# Mutating an antibody Fv against a bacterial cupin domain-containing protein

The target was a bacterial cupin domain-containing protein: MNIFRLQQLTAEQAAGGRRYLEFLRASSLSAGLYVLPVSAIDTQQPHTEDEVYYVVQGRGMVQVASENRAIEPGTTIFVPARVAHRFHTITEELVLLVFFAPAEGSRAAS

The starting Fv, numbered sequentially along each chain, was: VH: QVQLVQSGAEVKKPGSSVKVSCKASGYTFTKYYINWVRQAPGQGLEWMGRVLPYDSNTDYAEKFKKRVTITADKSTSTAYMELSSLRSEDTAVYYCARAELKPYYFEYWGQGTLVTVSS VL: EIVLTQSPDFQSVTPKEKVTITCSANSALFNVYWYQQKPDQSPKLWVHGGEPVLSGVPSRFSGSGSGTDFTLTINSLEAEDAATYYCHHHYGGIATFGGGTKVEIK

Here is the predicted structure of the unmutated complex.
């Protein structure tokens, strides 16, 4: 049984000094914690897997392709494979759960 | 501490093959892509391909697709790049680099392996 | 396929002067990554987005740009900054590097 508690994940993410912490990897999915400070520039680039974000905390905007939307705690965002997206205009630190199906990096283009 | 340590320099004849190793330590080897990038003398960086050790998923640059094979051995935490049908223009330093998961930049690089192709 | 074109290929710059390096993409991107490489050394991740990645990267380096045009700026060149700089983008498992810009001290 794999149990992951947000408080422990947040502490591990902060101690590791990286915005993204992968905490689960299986053949069919992977999951991570993504933390973006106020005014951070999100430098992610398009990935090959479908992705779901869940906003645990914070406020800002998300751009998916050309569409922009405000986000707040409780927001769920689906990003199809290979679609460029970024978080921006971050006014309260974003704490995001991130799920890839299948596991991040497993379906890279030929 | 993350380290990527590559095999030593090699001298090869045209038409032969070379296999460069990249031994990883200080992290979970299966979680991260290993990329291969080469640099001919006085030239820029040229991406060749990558492997995810977890499932051996690979991607190759179109230029190298027919001549390069990139593999990973989970039991030794070692990635390999094999380039066949060598020509003089394949003379270069070959690097391995670990890509991050998000974002995808290459933070950790091997020391490079000089491969010289001459008759 | 993404193509990154850097300019200039080469700059010789007086110490303490500003250096600007450009990276142009053939399609709109949100960002690029920048690497520094000194002779006979491996490349080092240097800048991503607008700021230095590692604590050892001086604050005189900054990145900017959006769409198809990106810049790396050194606002006051130091002798230790003489190197070749590369831009990089990843799209769907494929990595692309710019051709590089060599910066020398005049």
């Amino acid at each position: 049984m794999n149990i992951f508690r947000l408080q422990q994940l947040t502490a591990e993410q902060a101690a590791g000094g990286r915005r993204y912490l992968e905490f689960l990897r299986a053949s069919s999915l992977s999951a991570g914690l993504y933390v973006l400070p106020v005014s951070a520039i999100d430098t992610q680039q398009p990935h090959t897997e479908d992705e779901v974000y869940y906003v645990v905390q914070g406020r800002g905007m998300v751009q998916v392709a050309s569409e922009n939307r405000a986000i707040e705690p409780g927001t769920t965002i689906f990003v199809p494979a290979r679609v460029a997206h970024r978080f921006h205009t971050i006014t309260e630190e974003l704490v995001l759960l991130v799920f890839f199906a299948p596991a991040e990096g497993s379906r890279a283009a030929s | 501490q993350v380290q990527l340590v590559q095999s030593g320099a090699e001298v090869k004849k045209p038409g032969s093959s070379v296999k460069v190793s990249c031994k990883a330590s200080g992290y979970t080897f299966t979680k991260y892509y290993i990329n291969w990038v080469r640099q001919a003398p006085g030239q820029g960086l040229e991406w060749m391909g990558r492997v995810l050790p977890y499932d051996s998923n690979t991607d190759y640059a179109e230029k190298f697709k027919k001549r390069v094979t990139i593999t990973a051995d989970k039991s030794t935490s070692t990635a390999y790049m094999e380039l066949s049908s060598l020509r003089s223009e394949d003379t270069a330093v070959y690097y391995c680099a670990r890509a991050e998961l998000k974002p995808y930049y290459f933070e950790y690089w091997g020391q490079g392996t000089l491969v010289t192709v001459s008759s | 396929e993404i193509v990154l074109t850097q300019s200039p290929d080469f700059q010789s710059v007086t110490p303490k002067e500003k250096v600007t390096i450009t990276c142009s993409a053939n399609s709109a991107l949100f960002n690029v990554y920048w690497y520094q490489q000194k002779p006979d050394q491996s490349p080092k991740l240097w800048v991503h987005g607008g700021e230095p990645v590692l604590s050892g990267v001086p604050s005189r380096f900054s990145g900017s740009g959006s769409g198809t045009d990106f810049t790396l700026t050194i606002n006051s060149l130091e002798a230790e900054d003489a190197a070749t700089y590369y831009c990089h983008h990843h799209y769907g498992g494929i990595a692309t590097f710019g051709g590089g810009t060599k910066v020398e001290i005049k």

All structures and changes in binding described here were predicted by computation, and none was confirmed by measurement.

## Light chain: N to Y at position 31

The binder with N to Y at light position 31 was predicted to outbind the starting design, and became the template. In CDR-L1, N31 had packed against target T43 and hydrogen-bonded to target Q45 through both side chain and backbone. Tyrosine kept the packing and the backbone bond, so the amide's bond seemed dispensable. Farther off, heavy Y33 traded target G105 for a hydrogen bond to E104, and heavy Y54 gained one to the backbone of target R25. The benefit may have come partly from this resettling.

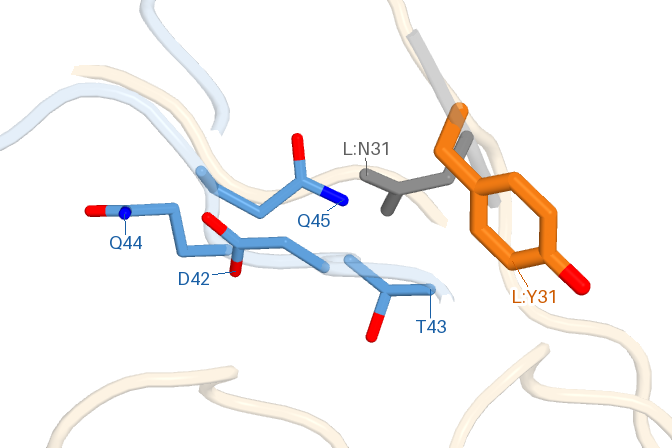
Light N to Y at position 31 beside target D42, T43, Q44 and Q45, with the old side chain gray, the new one orange and the target blue. Each close-up shows one of several predicted models, with close polar atoms joined by dashes; the discussion ignores those that don't recur across predictions.

## Light chain: F to I at position 30

Relative to the template, F to I at light position 30 made the predicted interaction far weaker. This CDR-L1 phenylalanine had lain against target Q63, A84, H85 and R86, and the mutant could not be placed reliably. Isoleucine is also hydrophobic, but short and branched, so the patch probably needed the reach and flat face of a ring.

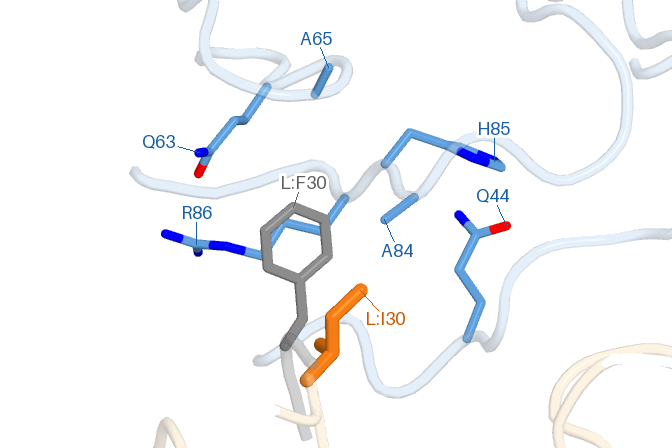
Light F to I at position 30 with target Q63, A84, H85 and R86.

## Light chain: G to D at position 49

The mutant with G to D at light position 49 underperformed the template in predicted binding. Like the glycine, the aspartate only grazed target I41 and T43 from CDR-L2, while light G50 and E51 picked up contacts with target R19. The contacts did not explain the loss, though an unpaired charge or reduced backbone freedom could have contributed.

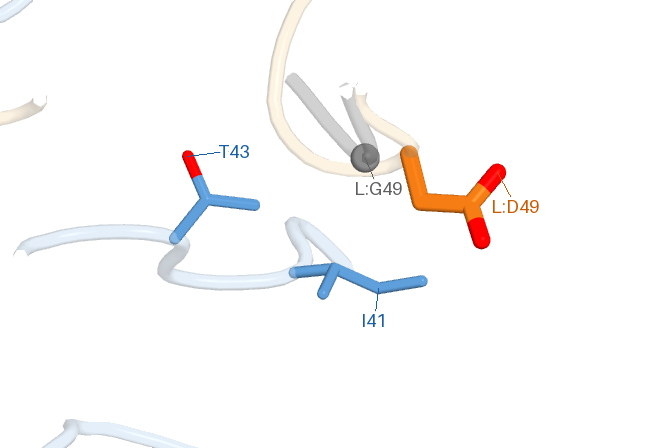
Light G to D at position 49 near target I41 and T43.

## Light chain: Y to R at position 33

With Y to R at light position 33, the binder was predicted to fall far short of the template. The CDR-L1 tyrosine had hydrogen-bonded to the backbone of target T43 and packed against T43 and Q45. Arginine left no dependable model of the complex. A flexible, charged side chain was presumably a poor substitute for a ring holding its hydroxyl against this uncharged stretch of loop.

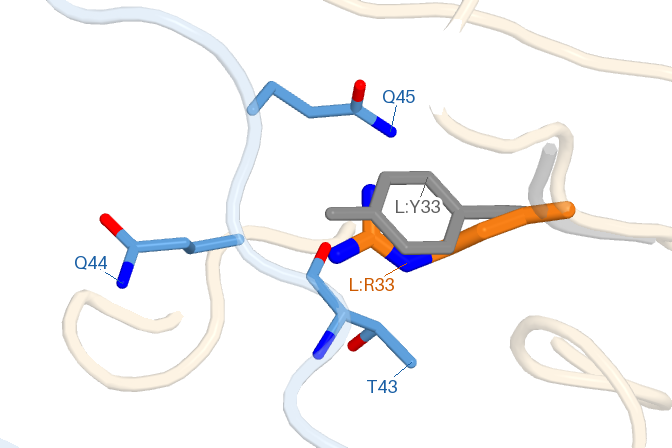
Light Y to R at position 33, laid onto the earlier design's pose, with target T43, Q44 and Q45.

## Light chain: G to L at position 50

Changing G to L at light position 50 weakened the modelled interaction relative to the template. Both residues merely brushed target I41, so leucine added bulk to CDR-L2 without finding a surface to cover. Light E51 gained packing against target I41, but light Y31 lost its backbone hydrogen bond to target Q45, suggesting that the neighbouring loop had been disturbed.

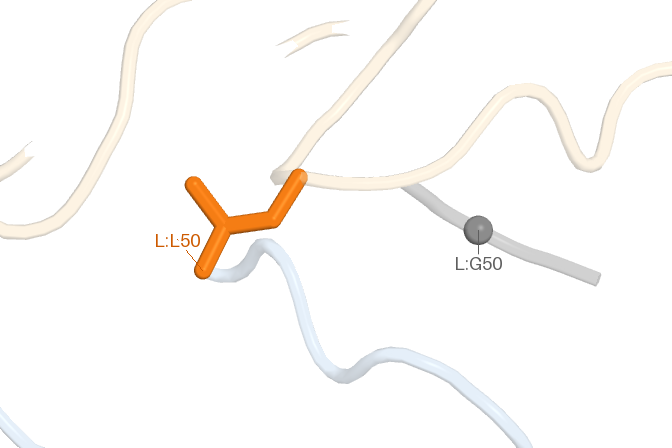
Light G to L at position 50, with the old binder laid onto the new pose and no target residue close enough to draw.

## Light chain: Y to W at position 33

The mutant carrying Y to W at light position 33 was computed to bind less well than the template. Tryptophan still packed against target T43, but gave up the bond to its backbone and the packing against target Q45. Light Y31 also lost its backbone bond to Q45. The loss was milder than with arginine, suggesting that an aromatic ring did part of the job, while tyrosine's size and hydroxyl completed the fit.

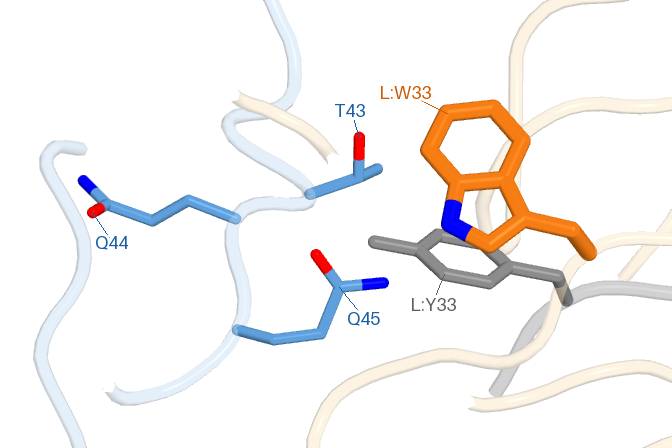
Light Y to W at position 33 beside target T43, Q44 and Q45.

## Light chain: G to R at position 49

The binder with G to R at light position 49 was predicted to underperform the template by a wide margin. Where glycine had sat at the fringe of target I41 and T43, arginine yielded no trustworthy binding geometry. Since both charges had now failed here, limited room or a backbone shape suited to glycine seemed likelier than a preference for either sign.

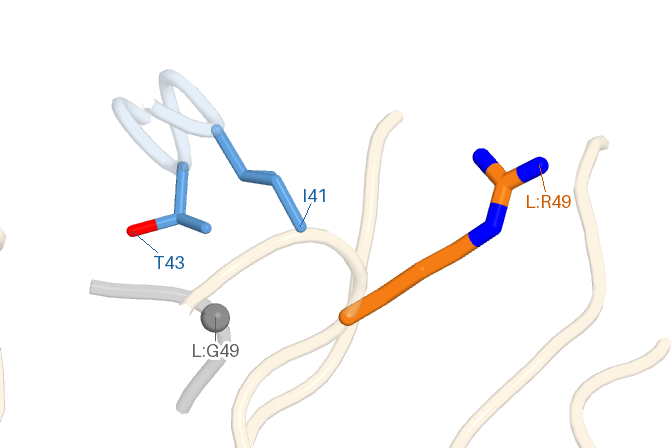
Light G to R at position 49, laid onto the earlier design's pose, near target I41 and T43.

## Heavy chain: L to Q at position 101

Relative to the template, L to Q at heavy position 101 left the predicted interaction neither stronger nor weaker, and it was not kept. Glutamine packed against target Y20, E22 and E104 from CDR-H3, just as leucine had. This partly polar surface apparently accepted either kind of medium-sized side chain, and shifts in contacts elsewhere made no net difference.

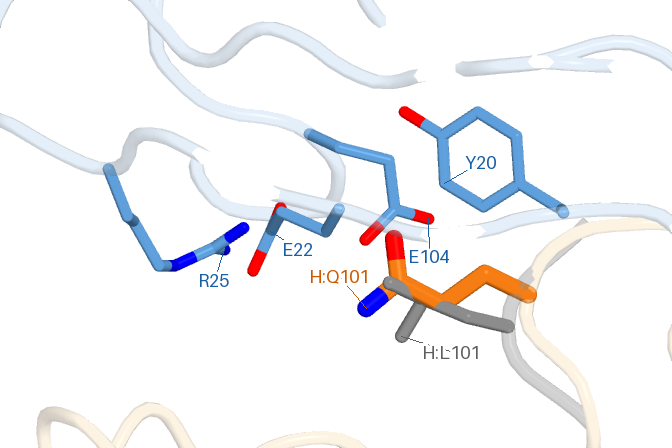
Heavy L to Q at position 101 with target Y20, E22, R25 and E104.

## Heavy chain: Y to E at position 54

Predicted binding of the mutant with Y to E at heavy position 54 fell far below the template's. The CDR-H2 tyrosine had packed against target R25 and hydrogen-bonded to its backbone. Glutamate kept the packing, but lost the bond and brought its charge close to target E22. A nearby arginine can make an acid look attractive, yet no salt bridge formed, and repulsion from E22 probably compounded the loss.

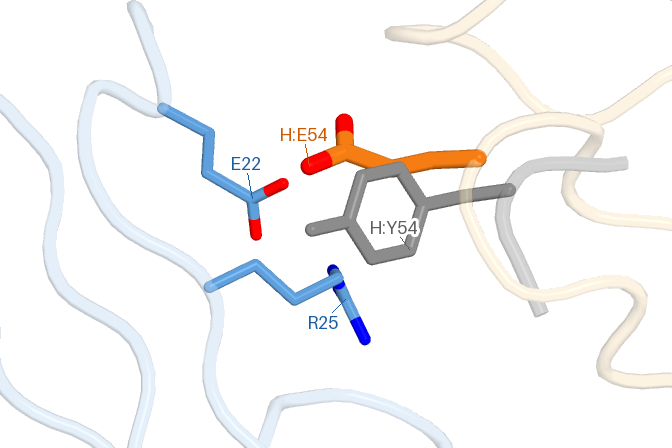
Heavy Y to E at position 54 beside target E22 and R25.

## Light chain: G to K at position 92

The binder with G to K at light position 92 was expected to bind far less well than the template. This CDR-L3 glycine had made only glancing contact with target P46, T48, R82 and A108, and the mutant's position on the target was uncertain. Lysine may have crowded the loop or been repelled by target R82.

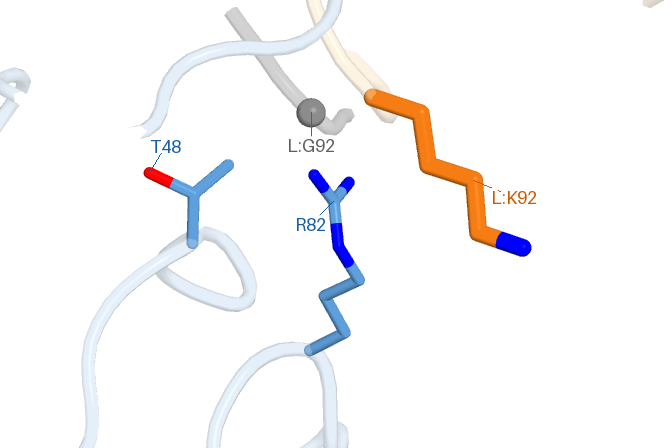
Light G to K at position 92 near target T48 and R82.

## Heavy chain: E to D at position 107

Relative to the template, E to D at heavy position 107 made the predicted interaction stronger, and this mutant became the new template. E107 had formed a salt bridge with target R18 in the starting model, but by now had no steady target contact, and neither did aspartate. The only gain was heavy Y33 packing against target E104. The shorter acid may have adjusted the base of CDR-H3, but the contacts left the cause unclear.

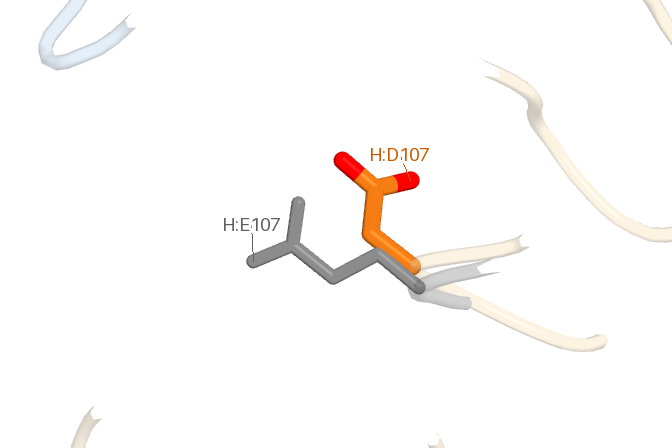
Heavy E to D at position 107, with no target residue close enough to draw.

## Light chain: Y to L at position 31

Predicted binding of the mutant with Y to L at light position 31 paralleled the template's, so tyrosine stayed. Tyrosine had been packing against target I41 and T43, whereas leucine reached only T43. Meanwhile light H48 gained packing against that threonine, and heavy K102 rearranged its contacts. A ring was apparently unnecessary here, provided a sizeable hydrophobic side chain covered T43.

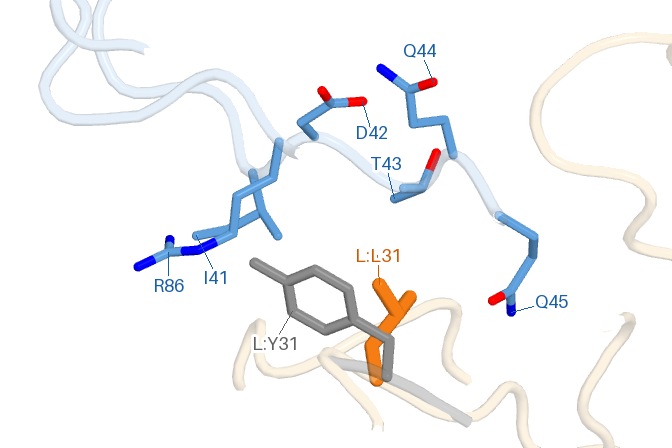
Light Y to L at position 31 with target I41, T43, Q45 and their neighbours.

## Light chain: H to D at position 90

The binder with H to D at light position 90 was predicted to underperform the template. The CDR-L3 histidine had packed against target Q45, while aspartate scarcely reached Q45 or P46. Heavy Y104 lost its packing against the same glutamine. The smaller, charged residue probably loosened the cluster of rings around Q45.

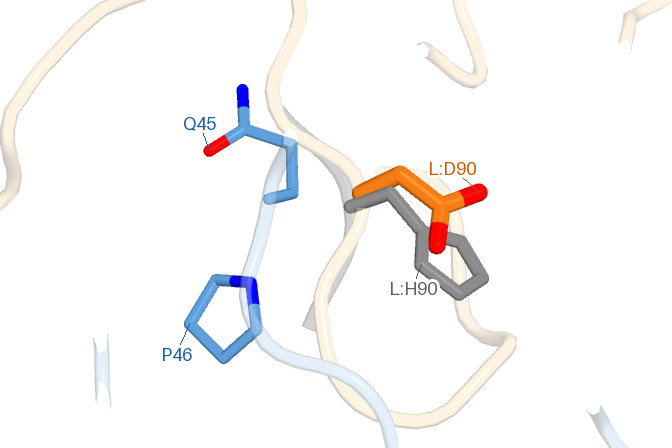
Light H to D at position 90 beside target Q45 and P46.

## Light chain: Y to R at position 31

Against the template, Y to R at light position 31 greatly weakened the computed interaction. Tyrosine's packing against target I41 and T43 gave way to a complex that could not be modelled with confidence. With tyrosine and leucine comparable and asparagine poorer, the site seemed to prefer uncharged, hydrophobic bulk. Nearby target R86 may also have opposed a positive charge.

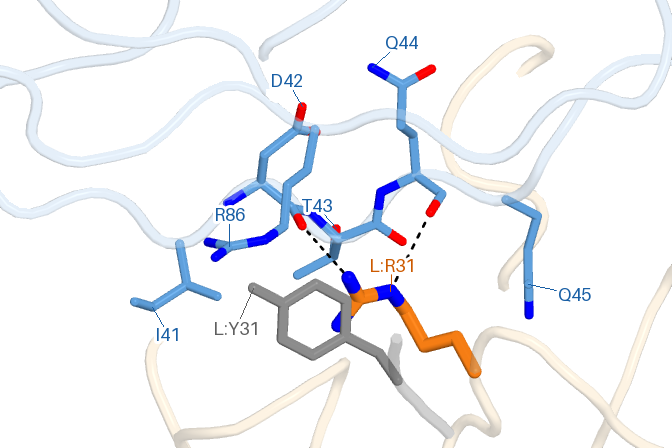
Light Y to R at position 31 with target I41, T43, Q45, R86 and their neighbours.

## Heavy chain: Y to N at position 104

The mutant with Y to N at heavy position 104 trailed the template in predicted binding. The CDR-H3 tyrosine had packed against target Q45, but asparagine only skimmed Q45 and H47. Heavy K102 lost packing against target Q44 and Y53, though it gained F100, and light G92 recovered a backbone bond to target P46. As at light position 90, replacing a ring beside Q45 with a small polar group appeared costly.

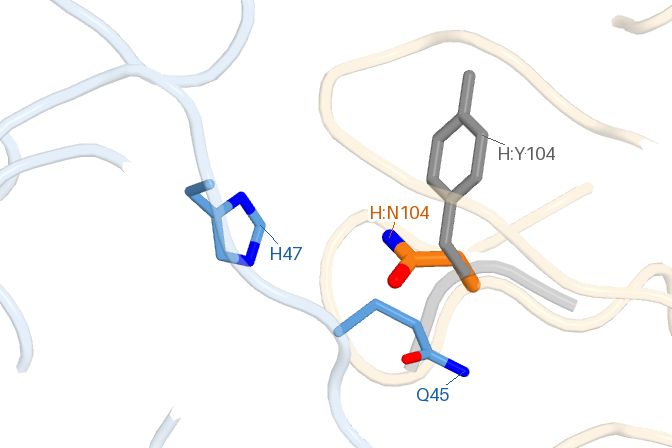
Heavy Y to N at position 104 beside target Q45 and H47.

## Heavy chain: P to L at position 103

The binder with P to L at heavy position 103 was predicted to outbind the template, and replaced it. Proline had hardly reached target T43 and Q44, whereas leucine packed against target Y34 and Q44. Neighbouring heavy K102 gave up packing against Q44, but gained packing against target F100 and a backbone hydrogen bond to target E104. Leucine probably filled unused space, and removing proline's constraint may also have helped CDR-H3 settle.

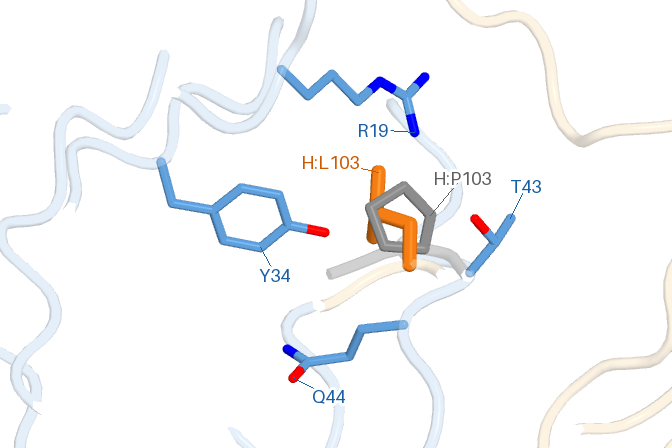
Heavy P to L at position 103 with target R19, Y34, T43 and Q44.

## Heavy chain: D to W at position 55

Relative to the template, D to W at heavy position 55 left the modelled interaction about as strong, and it was not adopted. The CDR-H2 aspartate had formed a salt bridge with target R25. Tryptophan instead spread across target R25, A26, S27 and A103, while heavy L52 lost its packing against R25. The broader surface apparently just repaid what was given up.

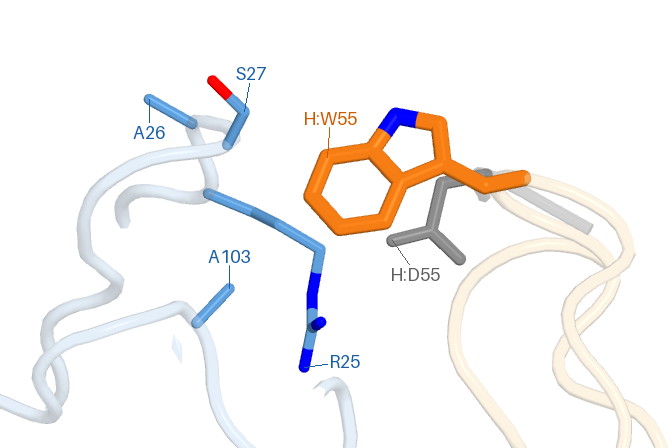
Heavy D to W at position 55 with target R25, A26, S27 and A103.

## The final design

The best design combined N to Y at light position 31, E to D at heavy position 107 and P to L at heavy position 103. It was predicted to bind far better than the starting Fv, with a confidently modelled interface.

Its sequence was: VH: QVQLVQSGAEVKKPGSSVKVSCKASGYTFTKYYINWVRQAPGQGLEWMGRVLPYDSNTDYAEKFKKRVTITADKSTSTAYMELSSLRSEDTAVYYCARAELKLYYFDYWGQGTLVTVSS VL: EIVLTQSPDFQSVTPKEKVTITCSANSALFYVYWYQQKPDQSPKLWVHGGEPVLSGVPSRFSGSGSGTDFTLTINSLEAEDAATYYCHHHYGGIATFGGGTKVEIK

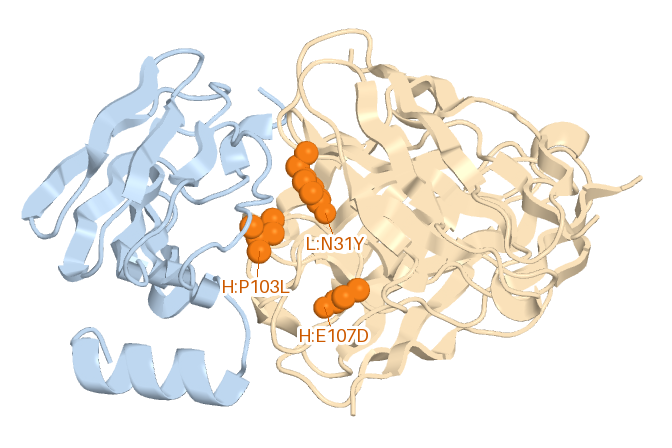
The whole final complex, with the target pale blue, the binder pale orange and side chains differing from the start as orange spheres.

## What the target wanted from a binder

The predictions favored rings around the target loop from T43 to P46: tyrosine at light 33, histidine at light 90 and tyrosine at heavy 104. Beside them, light 31 did best with tyrosine or leucine against target T43, and light 30 with phenylalanine against target Q63 and A84 to R86.

In CDR-H3, the models favored leucine at heavy 103 against target Y34 and Q44, accepted leucine or glutamine at 101, and preferred aspartate to glutamate at 107 for no clear reason. Heavy K102 packed among target aromatics and formed a salt bridge with target E51, while heavy E100 paired with target R18. Both looked important, though neither was mutated. At target R25, tyrosine was favored at heavy 54, and heavy 55 could offer either an aspartate's salt bridge or a tryptophan's packing.

The predictions argued against arginine at light 31 or 33, an acid at heavy 54 near target E22, and small polar replacements for the rings around target Q45. They also favored keeping the glycines at light 49, 50 and 92, where every substitution tried reduced predicted binding even though the glycines themselves made little contact.